# Fitting a helical minibinder to a greasy patch with a charged rim

The DUF4145 domain-containing protein from Vibrio cholerae posed a problem of mixed chemistry. Its aromatic and aliphatic side chains lay among charged and polar ones, so a binder had to cover an oily surface while accommodating groups that prefer water.

Target sequence: MQLEDKLQDESDRSAFLIIGALIEGRLEKVILAKLKEGSVLNHFGSGSFNNRINLAYSLGLIDSSRKALYHKFRDVRNKVAHSADFIDLSDVKIESVFSSHPSFGEELDNKVRAEVKRQDPEGMLNIDEFWTARRKFEFVFISEIRFLDLLAKSVERVA

Starting minibinder, 88 residues: GSSIDKAIEKFEKMFQLEELVVQIQVAKSNIRKKLKEYKKFKKNGDDDDDEDRKLLKALKKAYKKLAKLEEEYDEVVDEFLDDDDDDD

Predicted structure:
């Protein structure tokens, strides 16, 4: 199953909601693998996105940079969910919300640009048509989902 | 000591995975471009067997490249998980 393929036709609103659910679920998996007492987590409202981010950080499962990124995402996702019937995602300026975070920095853009040149030396692929703000958003957060999935499997294998 | 060396190896493998993800995303975009070109060719014309064969060959090559990158990604993931088993 290719998550990128499933997201490509979704509205911005739907993409935020889908990605949020996946990050939230992955955080739960990692926390449960670490704690070994998953029933305790369920009793204390560990279901909230906010609580899962903070607990994963406190357990040393994610660093402060990821914590900040996930909180920025949570803030936007909550605004999106709150305005469901009349949401205009053009008012959610993805680039401006995330631009201060290192994951959205020029280093990623330069890596993509360099790889396009390596794979497409004749210049058939127009990077401006491909590497949009929406695609960068998807790339960053799908990469976070993959990281969390790998982390959950790593913690489970140690137990 | 040994815990520091294991942390360095884990960081190196995570770096490898991040680099492979970039390569995979570009490869997927190349495939999407070539599929769009092939669909346009089939819609507009259908009597140039040499061009059809050329476009299909390019598509097959692009899919093979993606499959190789995804295999490399899976191999690095397996190595990452095997290192965690050694921590006992």
């Amino acid at each position: 199953m290719q998550l990128e393929d499933k997201l490509q036709d979704e509205s911005d609103r739907s993409a935020f909601l889908i990605i949020g659910a996946l990050i939230e679920g992955r955080l739960e998996k990692v926390i449960l693998a670490k704690l070994k007492e998953g029933s305790v987590l369920n009793h204390f409202g560990s279901g909230s996105f906010n609580n899962r981010i903070n607990l994963a950080y406190s357990l040393g499962l994610i660093d402060s940079s990821r914590k900040a990124l996930y909180h920025k995402f949570r803030d936007v996702r909550n605004k999106v969910a709150h305005s469901a019937d009349f949401i205009d995602l053009s008012d959610v300026k993805i680039e401006s919300v995330f631009s201060s975070h290192p994951s959205f920095g020029e280093e990623l853009d330069n890596k993509v640009r360099a790889e396009v040149k390596r794979q497409d030396p004749e210049g058939m692929l127009n990077i401006d048509e491909f590497w949009t703000a929406r695609r960068k958003f998807e790339f960053v957060f799908i990469s976070e989902i993959r990281f969390l999935d790998l982390l959950a499997k790593s913690v489970e294998r140690v137990a | 000591g040994s815990s520091i060396d294991k942390a360095i190896e884990k960081f190196e493998k995570m770096f490898q995975l991040e680099e492979l993800v970039v390569q995979i995303q570009v490869a997927k975009s190349n495939i999407r471009k070539k599929l769009k070109e092939y669909k346009k060719f089939k819609k507009n014309g259908d009597d140039d067997d040499d061009e059809d064969r050329k476009l299909l060959k390019a598509l097959k090559k692009a899919y093979k490249k993606l499959a190789k990158l995804e295999e490399e990604y899976d191999e690095v993931v397996d190595e990452f998980l095997d290192d965690d088993d050694d921590d006992d």

All structures and outcomes here were computed, and none was measured in an experiment.

The binder's first helix initially lay across target Glu115, Gln119, Phe139 and Phe147, while its second covered target Leu150. Each variant made substitutions in the current lead, the best binder design up to that point.

## Phenylalanine at 26

Phenylalanine in place of Val26 gave a far poorer predicted binder. The first-helix valine had nestled against target Glu115, Val116 and Gln119, whereas the variant could not be placed reliably. The rigid ring was probably too bulky.

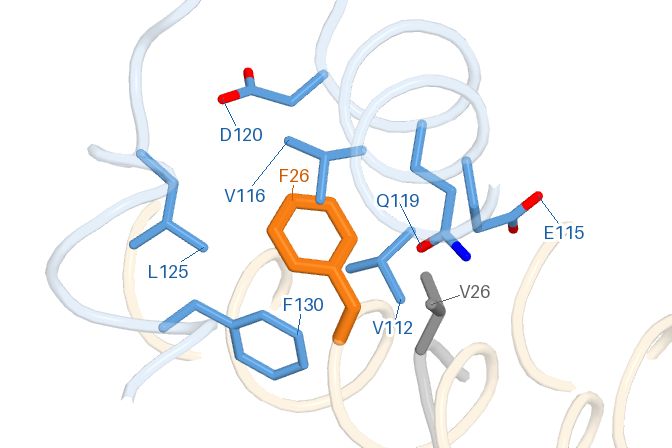
Phenylalanine (orange) in place of Val26 (gray), with target residues including Val116, Gln119 and Phe130 in blue. Throughout, dashed lines are the polar contacts of just the one model drawn; only those that persist from model to model count as bonds in the text.

## Isoleucine at 26, lysine at 84

Isoleucine in place of Val26, with lysine in place of Asp84, made a better predicted binder and became the current lead. Ile26 kept valine's partners and added target Val112 and Phe130, suggesting that one extra carbon filled spare room. In the binder's tail, Lys84 gave up a hydrogen bond to target Ser154. Neither substitution was tested alone.

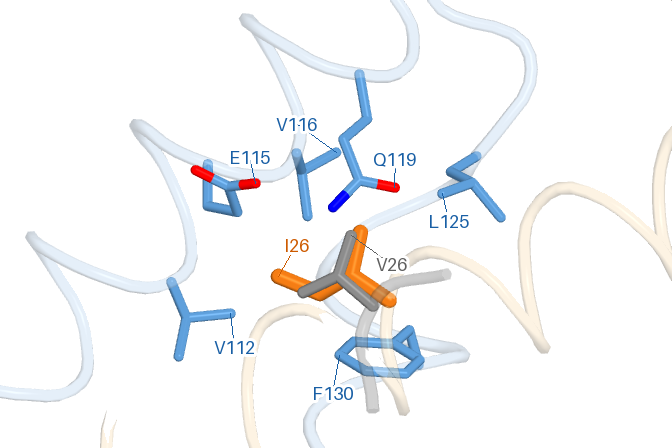
Isoleucine in place of Val26, beside target Val112, Val116 and Phe130.

## Aspartate at 19, lysine at 70

With aspartate in place of Glu19 and lysine in place of Glu70, the design was a much poorer predicted binder. The glutamates, one on each helix, had only grazed target Lys111 and Gln2, respectively. Such faint contacts did not explain why no dependable binding arrangement emerged.

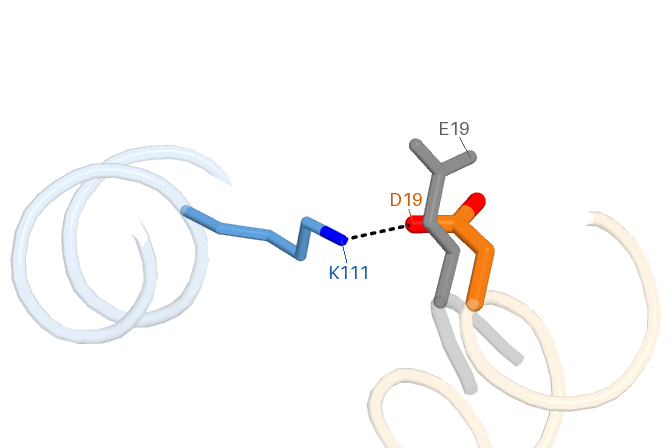
Aspartate in place of Glu19, near target Lys111.

## Leucine at 18, phenylalanine at 81

A poorer predicted binder came from leucine in place of Glu18 and phenylalanine in place of Leu81. Glu18 had skimmed target Phe139; leucine pressed against it and target Leu108, Val112 and Trp131. On the second helix, position 81 exchanged target Lys153 for Arg146, Asp149 and Leu150. But the binder shifted and its Met14 left target Phe147, so the new packing may have displaced more useful contacts.

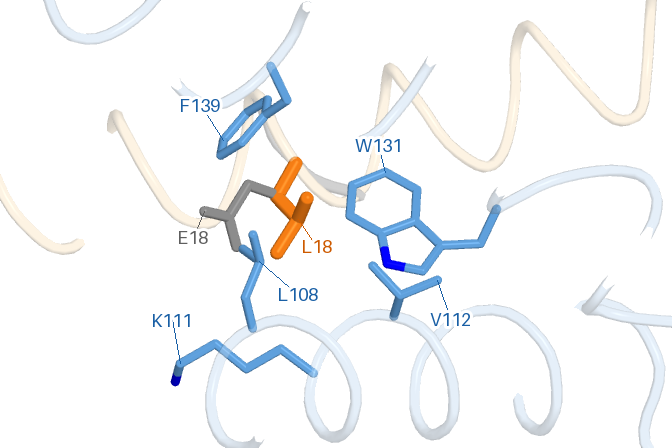
Leucine in place of Glu18 near target Trp131 and Phe139, with the old binder overlaid on the new pose.

## Leucine at 58

Leucine in place of Ala58 produced a better predicted binder and was carried forward. The second-helix alanine had lacked a steady partner, while leucine reached target loop residue Glu122, against which binder Lys34 now also packed. The longer side chain plausibly helped cradle that loop.

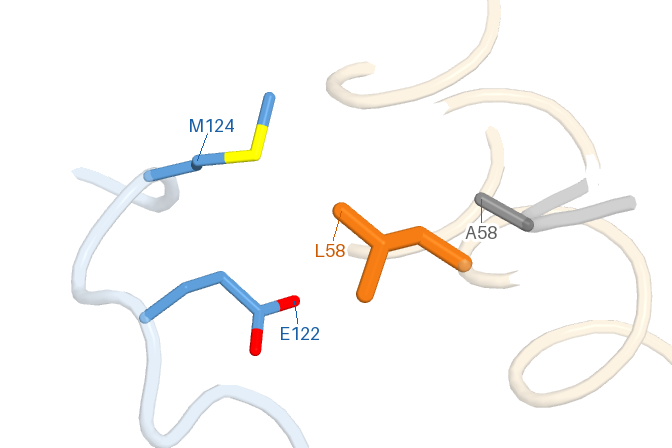
Leucine in place of Ala58, beside target Glu122 and Met124.

## Arginine at 34, methionine at 81

Arginine in place of Lys34 and methionine in place of Leu81 yielded a poorer predicted binder. Lysine had formed salt bridges with target Asp120 and Glu122, but arginine kept only the latter. Met81 lost leucine's contact with target Lys153. Either loss could have mattered.

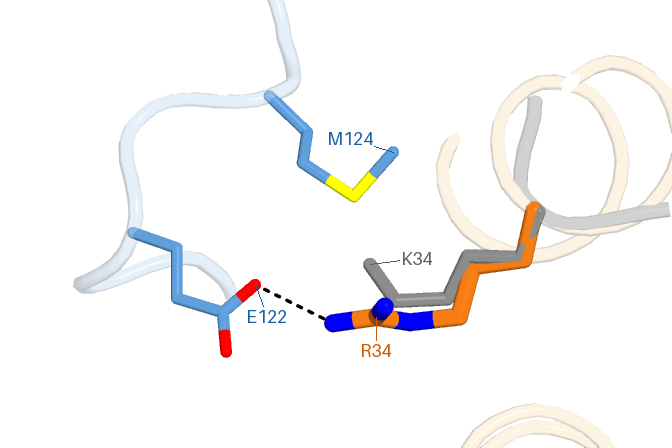
Arginine in place of Lys34 near target Glu122 and Met124, with the old binder overlaid on the new pose.

## Methionine at 58

Methionine in place of Leu58 left predicted binding about the same, so leucine stayed. Methionine still touched target Glu122 and added Met124, suggesting that either nonpolar chain was long enough.

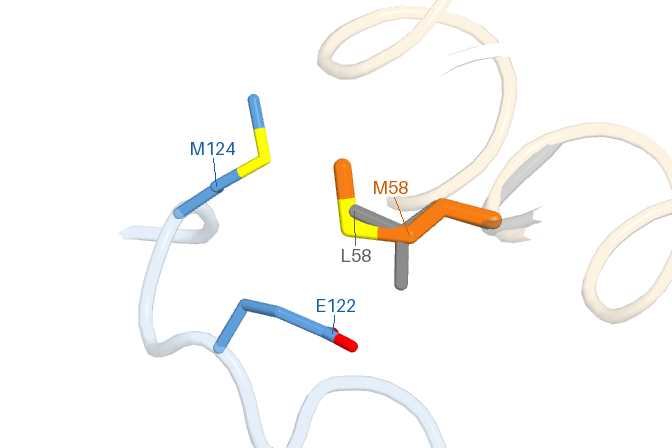
Methionine in place of Leu58 near target Glu122 and Met124, with the old binder superimposed on the new pose.

## Leucine at 24, glutamate at 28

Leucine in place of Ile24 and glutamate in place of Lys28 gave a comparable predicted binder, which was not kept. Neither residue at 24 engaged the target steadily, and the charge reversal removed a salt bridge to target Asp5. The binder shifted, and new contacts, including its Ala7 against target Leu151, may have compensated.

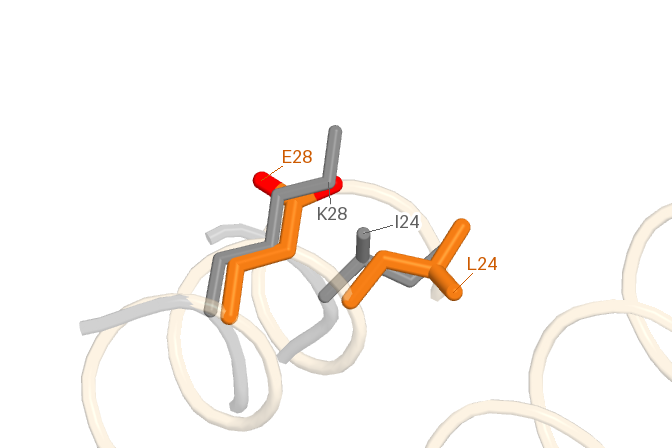
Glutamate in place of Lys28 and leucine in place of Ile24, with the old binder overlaid on the new pose.

## Leucines at 13 and 22

Leucine in place of both Lys13 and Val22 made a better predicted binder, which took over as the current lead. Val22 had merely brushed target Val112 and Phe139; Leu22 settled against both, plus target Lys111 and Trp131. Position 13 remained out of contact. Fuller hydrophobic packing was a plausible cause, although the substitutions were not separated.

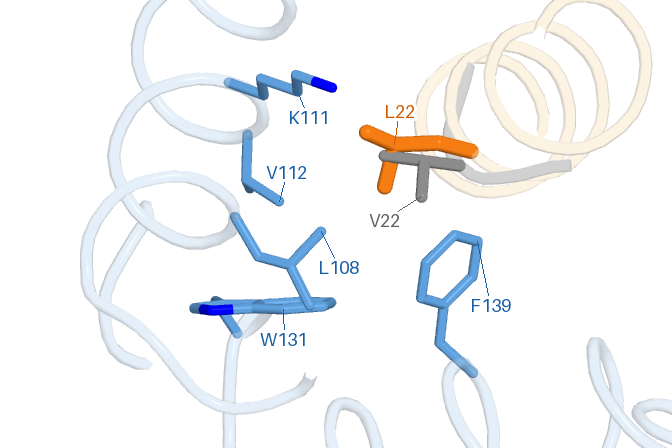
Leucine in place of Val22, among target Val112, Trp131 and Phe139.

## Leucine at 65, glutamate at 83

Predicted binding hardly changed with leucine in place of Lys65 and glutamate in place of Asp83, and the current lead stood. Leucine leaned on target Gln119 as lysine had, while the tail's acid remained at the fringe of target Arg157.

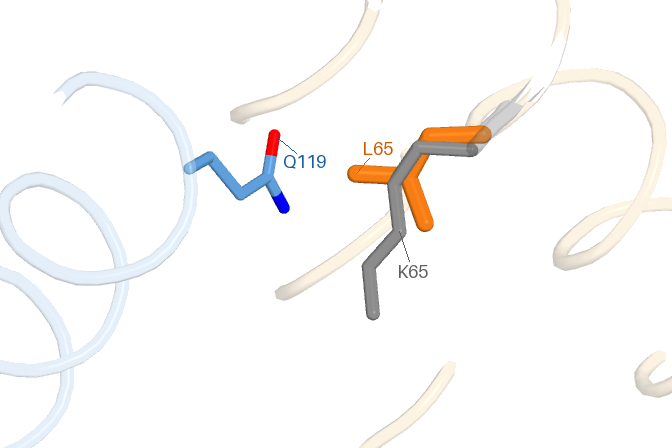
Leucine in place of Lys65, beside target Gln119.

## Asparagine at 34, isoleucine at 83

Asparagine in place of Lys34 and isoleucine in place of Asp83 made neither a better nor a poorer predicted binder, and were dropped. Asn34 still touched target Met124 but lost the salt bridges to Asp120 and Glu122, which therefore seemed dispensable here. Position 83 lost its faint contact with target Arg157.

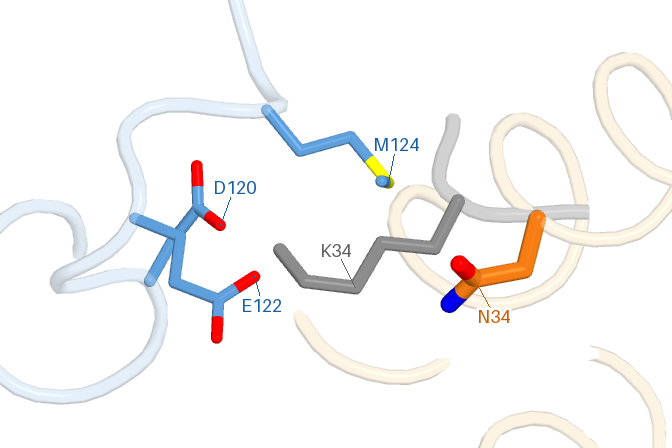
Asparagine in place of Lys34, near target Asp120, Glu122 and Met124.

## Phenylalanines at 19 and 81

Phenylalanine in place of both Glu19 and Leu81 gave a similar predicted binder and was set aside. Phe19 lay against target Lys111 without glutamate's salt bridge, while Phe81 lost leucine's contacts with target Leu150, Lys153 and Arg157. The binder shifted and its Phe11 met target Phe147, perhaps offsetting the losses.

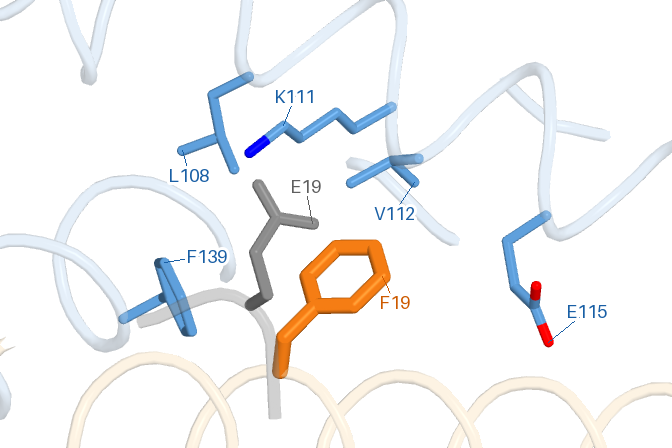
Phenylalanine in place of Glu19, near target Lys111 and Glu115.

## Alanine at 3, arginine at 28

The variant with alanine in place of Ser3 and arginine in place of Lys28 was a better predicted binder and became the current lead. Arginine preserved the salt bridge to target Asp5. Alanine, which generally favors helices, lightly touched target Val158, where serine had no steady partner. Binder Lys10 and Phe11 gained contacts with target Leu150 and Phe147, respectively, so the first helix may have sat more snugly.

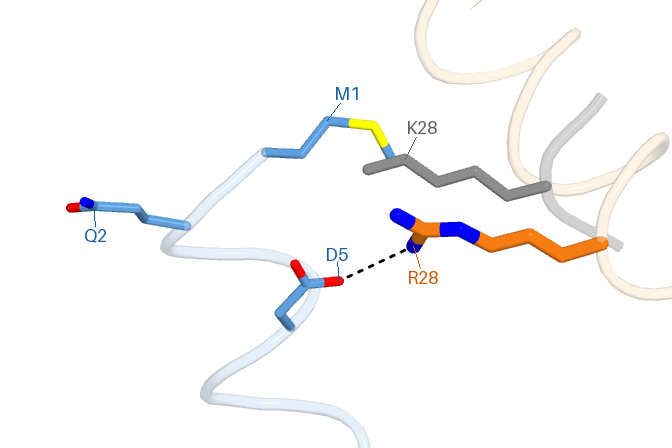
Arginine in place of Lys28, near target Met1, Gln2 and Asp5.

## Aspartate at 26, methionine at 27

Aspartate in place of Ile26 and methionine in place of Ala27 resulted in a far poorer predicted binder. Ile26 had rested against target Val116 and Phe130, and Ala27 had made a backbone hydrogen bond to target Gln119. The variant found no convincing placement, possibly because burying a charge was costly, though methionine's bulk could have contributed.

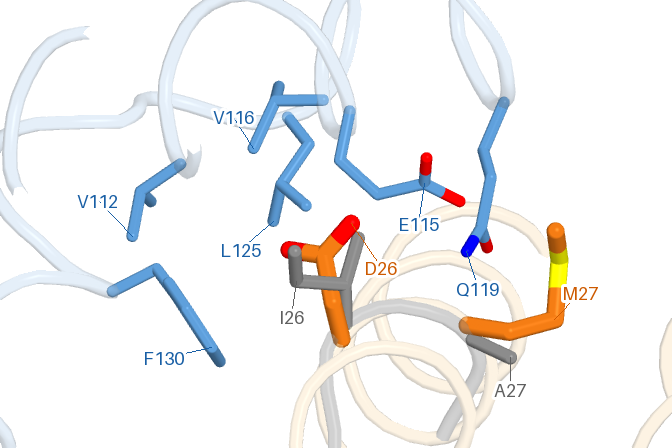
Aspartate in place of Ile26 and methionine in place of Ala27, overlaid on the earlier pose near target Val116, Gln119 and Phe130.

## Lysine at 18, isoleucine at 23

A much poorer predicted binder followed from lysine in place of Glu18 and isoleucine in place of Gln23. Position 18 traded a hydrogen bond with target Ser143 for a salt bridge with Glu4. Position 23 gained packing but lost its backbone hydrogen bond to target Gln119. The binder moved, suggesting that the new side chains favored a less suitable alignment.

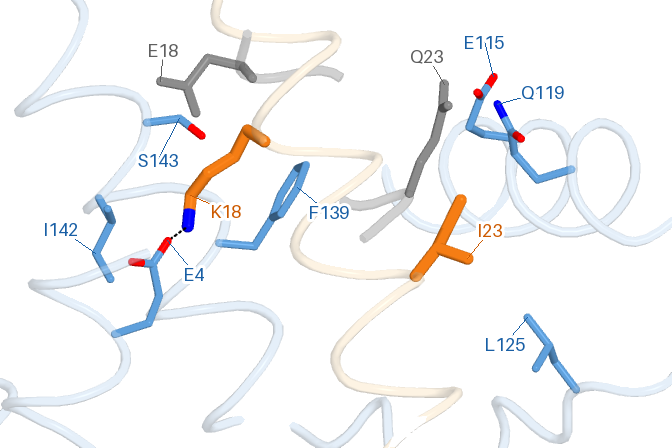
Lysine in place of Glu18 and isoleucine in place of Gln23, near target Glu4, Gln119 and Ser143.

## Lysine at 23, asparagine at 88

Lysine in place of Gln23 and asparagine in place of Asp88 left predicted binding essentially level and were not adopted. Lys23 preserved both the packing against target Glu115 and the backbone hydrogen bond to Gln119. The binder's last residue stayed unengaged.

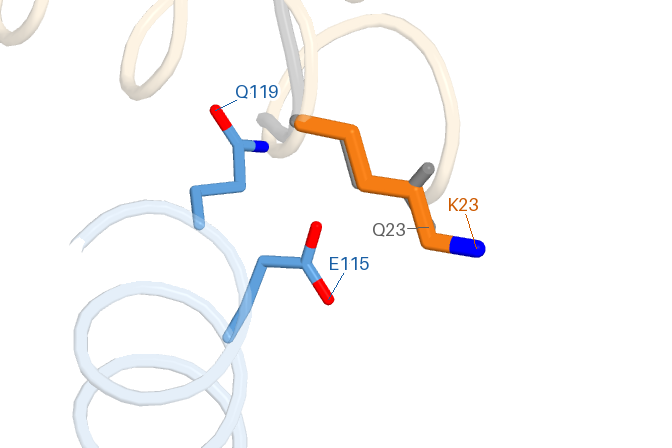
Lysine in place of Gln23, beside target Glu115 and Gln119.

## Alanine at 29, asparagine at 88

With alanine in place of Ser29 and asparagine in place of Asp88, the variant was a roughly equal predicted binder, and the current lead remained. Alanine touched target Leu125 and Phe130 as serine had, so the hydroxyl appeared unnecessary. Position 88 again had no steady partner.

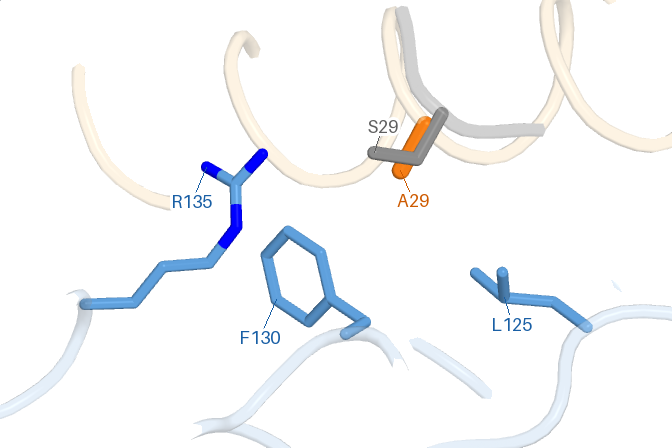
Alanine in place of Ser29, near target Leu125, Phe130 and Arg135.

## Leucine at 14, asparagine at 18

Leucine in place of Met14 and asparagine in place of Glu18 made little difference to predicted binding and were not retained. Leucine matched methionine's packing against target Arg146, Phe147 and Leu150. Asn18 hydrogen-bonded to target Arg146 instead of Ser143, apparently a fair exchange.

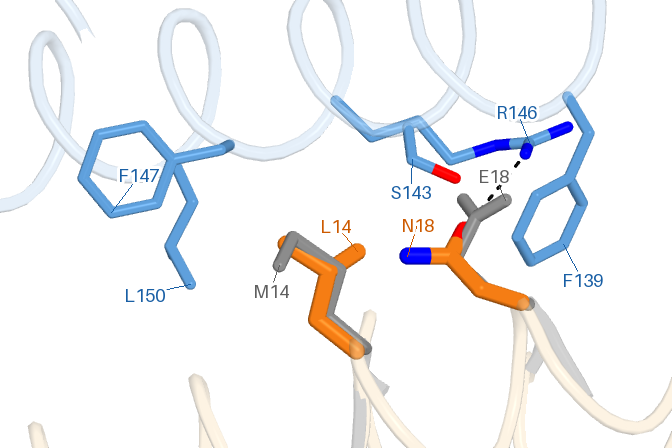
Leucine in place of Met14 and asparagine in place of Glu18, near target Ser143, Arg146 and Phe147.

## What this target asked of a binder

The best design was the variant that introduced Ala3 and Arg28, having inherited Leu13, Leu22, Ile26, Leu58 and Lys84. It was a far better predicted binder than the start, with a confidently modelled interface.

Final sequence: GSAIDKAIEKFELMFQLEELVLQIQIARSNIRKKLKEYKKFKKNGDDDDDEDRKLLKLLKKAYKKLAKLEEEYDEVVDEFLDDKDDDD

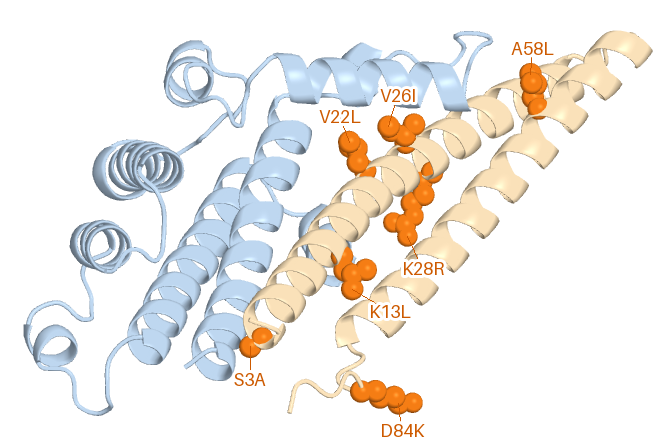
The final complex, with the target pale blue, the binder pale orange and side chains changed from the start as orange spheres.

The predictions favored a hydrophobic stripe along the binder's first helix: Phe11 and methionine or leucine at 14 against target Phe147 and Leu150, leucine at 22 against target Val112 and Trp131, and isoleucine at 26 against target Val116 and Phe130. On the second helix, they preferred leucine or methionine at 58, long enough to reach target Glu122.

Around that stripe, the favored designs kept a hydrogen-bonding side chain at 18, backbone hydrogen bonds from 23 and 27 to target Gln119, and a positive charge at 28 facing target Asp5. The predictions argued against an aromatic ring at 26. From paired substitutions, and so less certainly, they also discouraged aspartate at 19 or 26 and leucine or lysine at 18.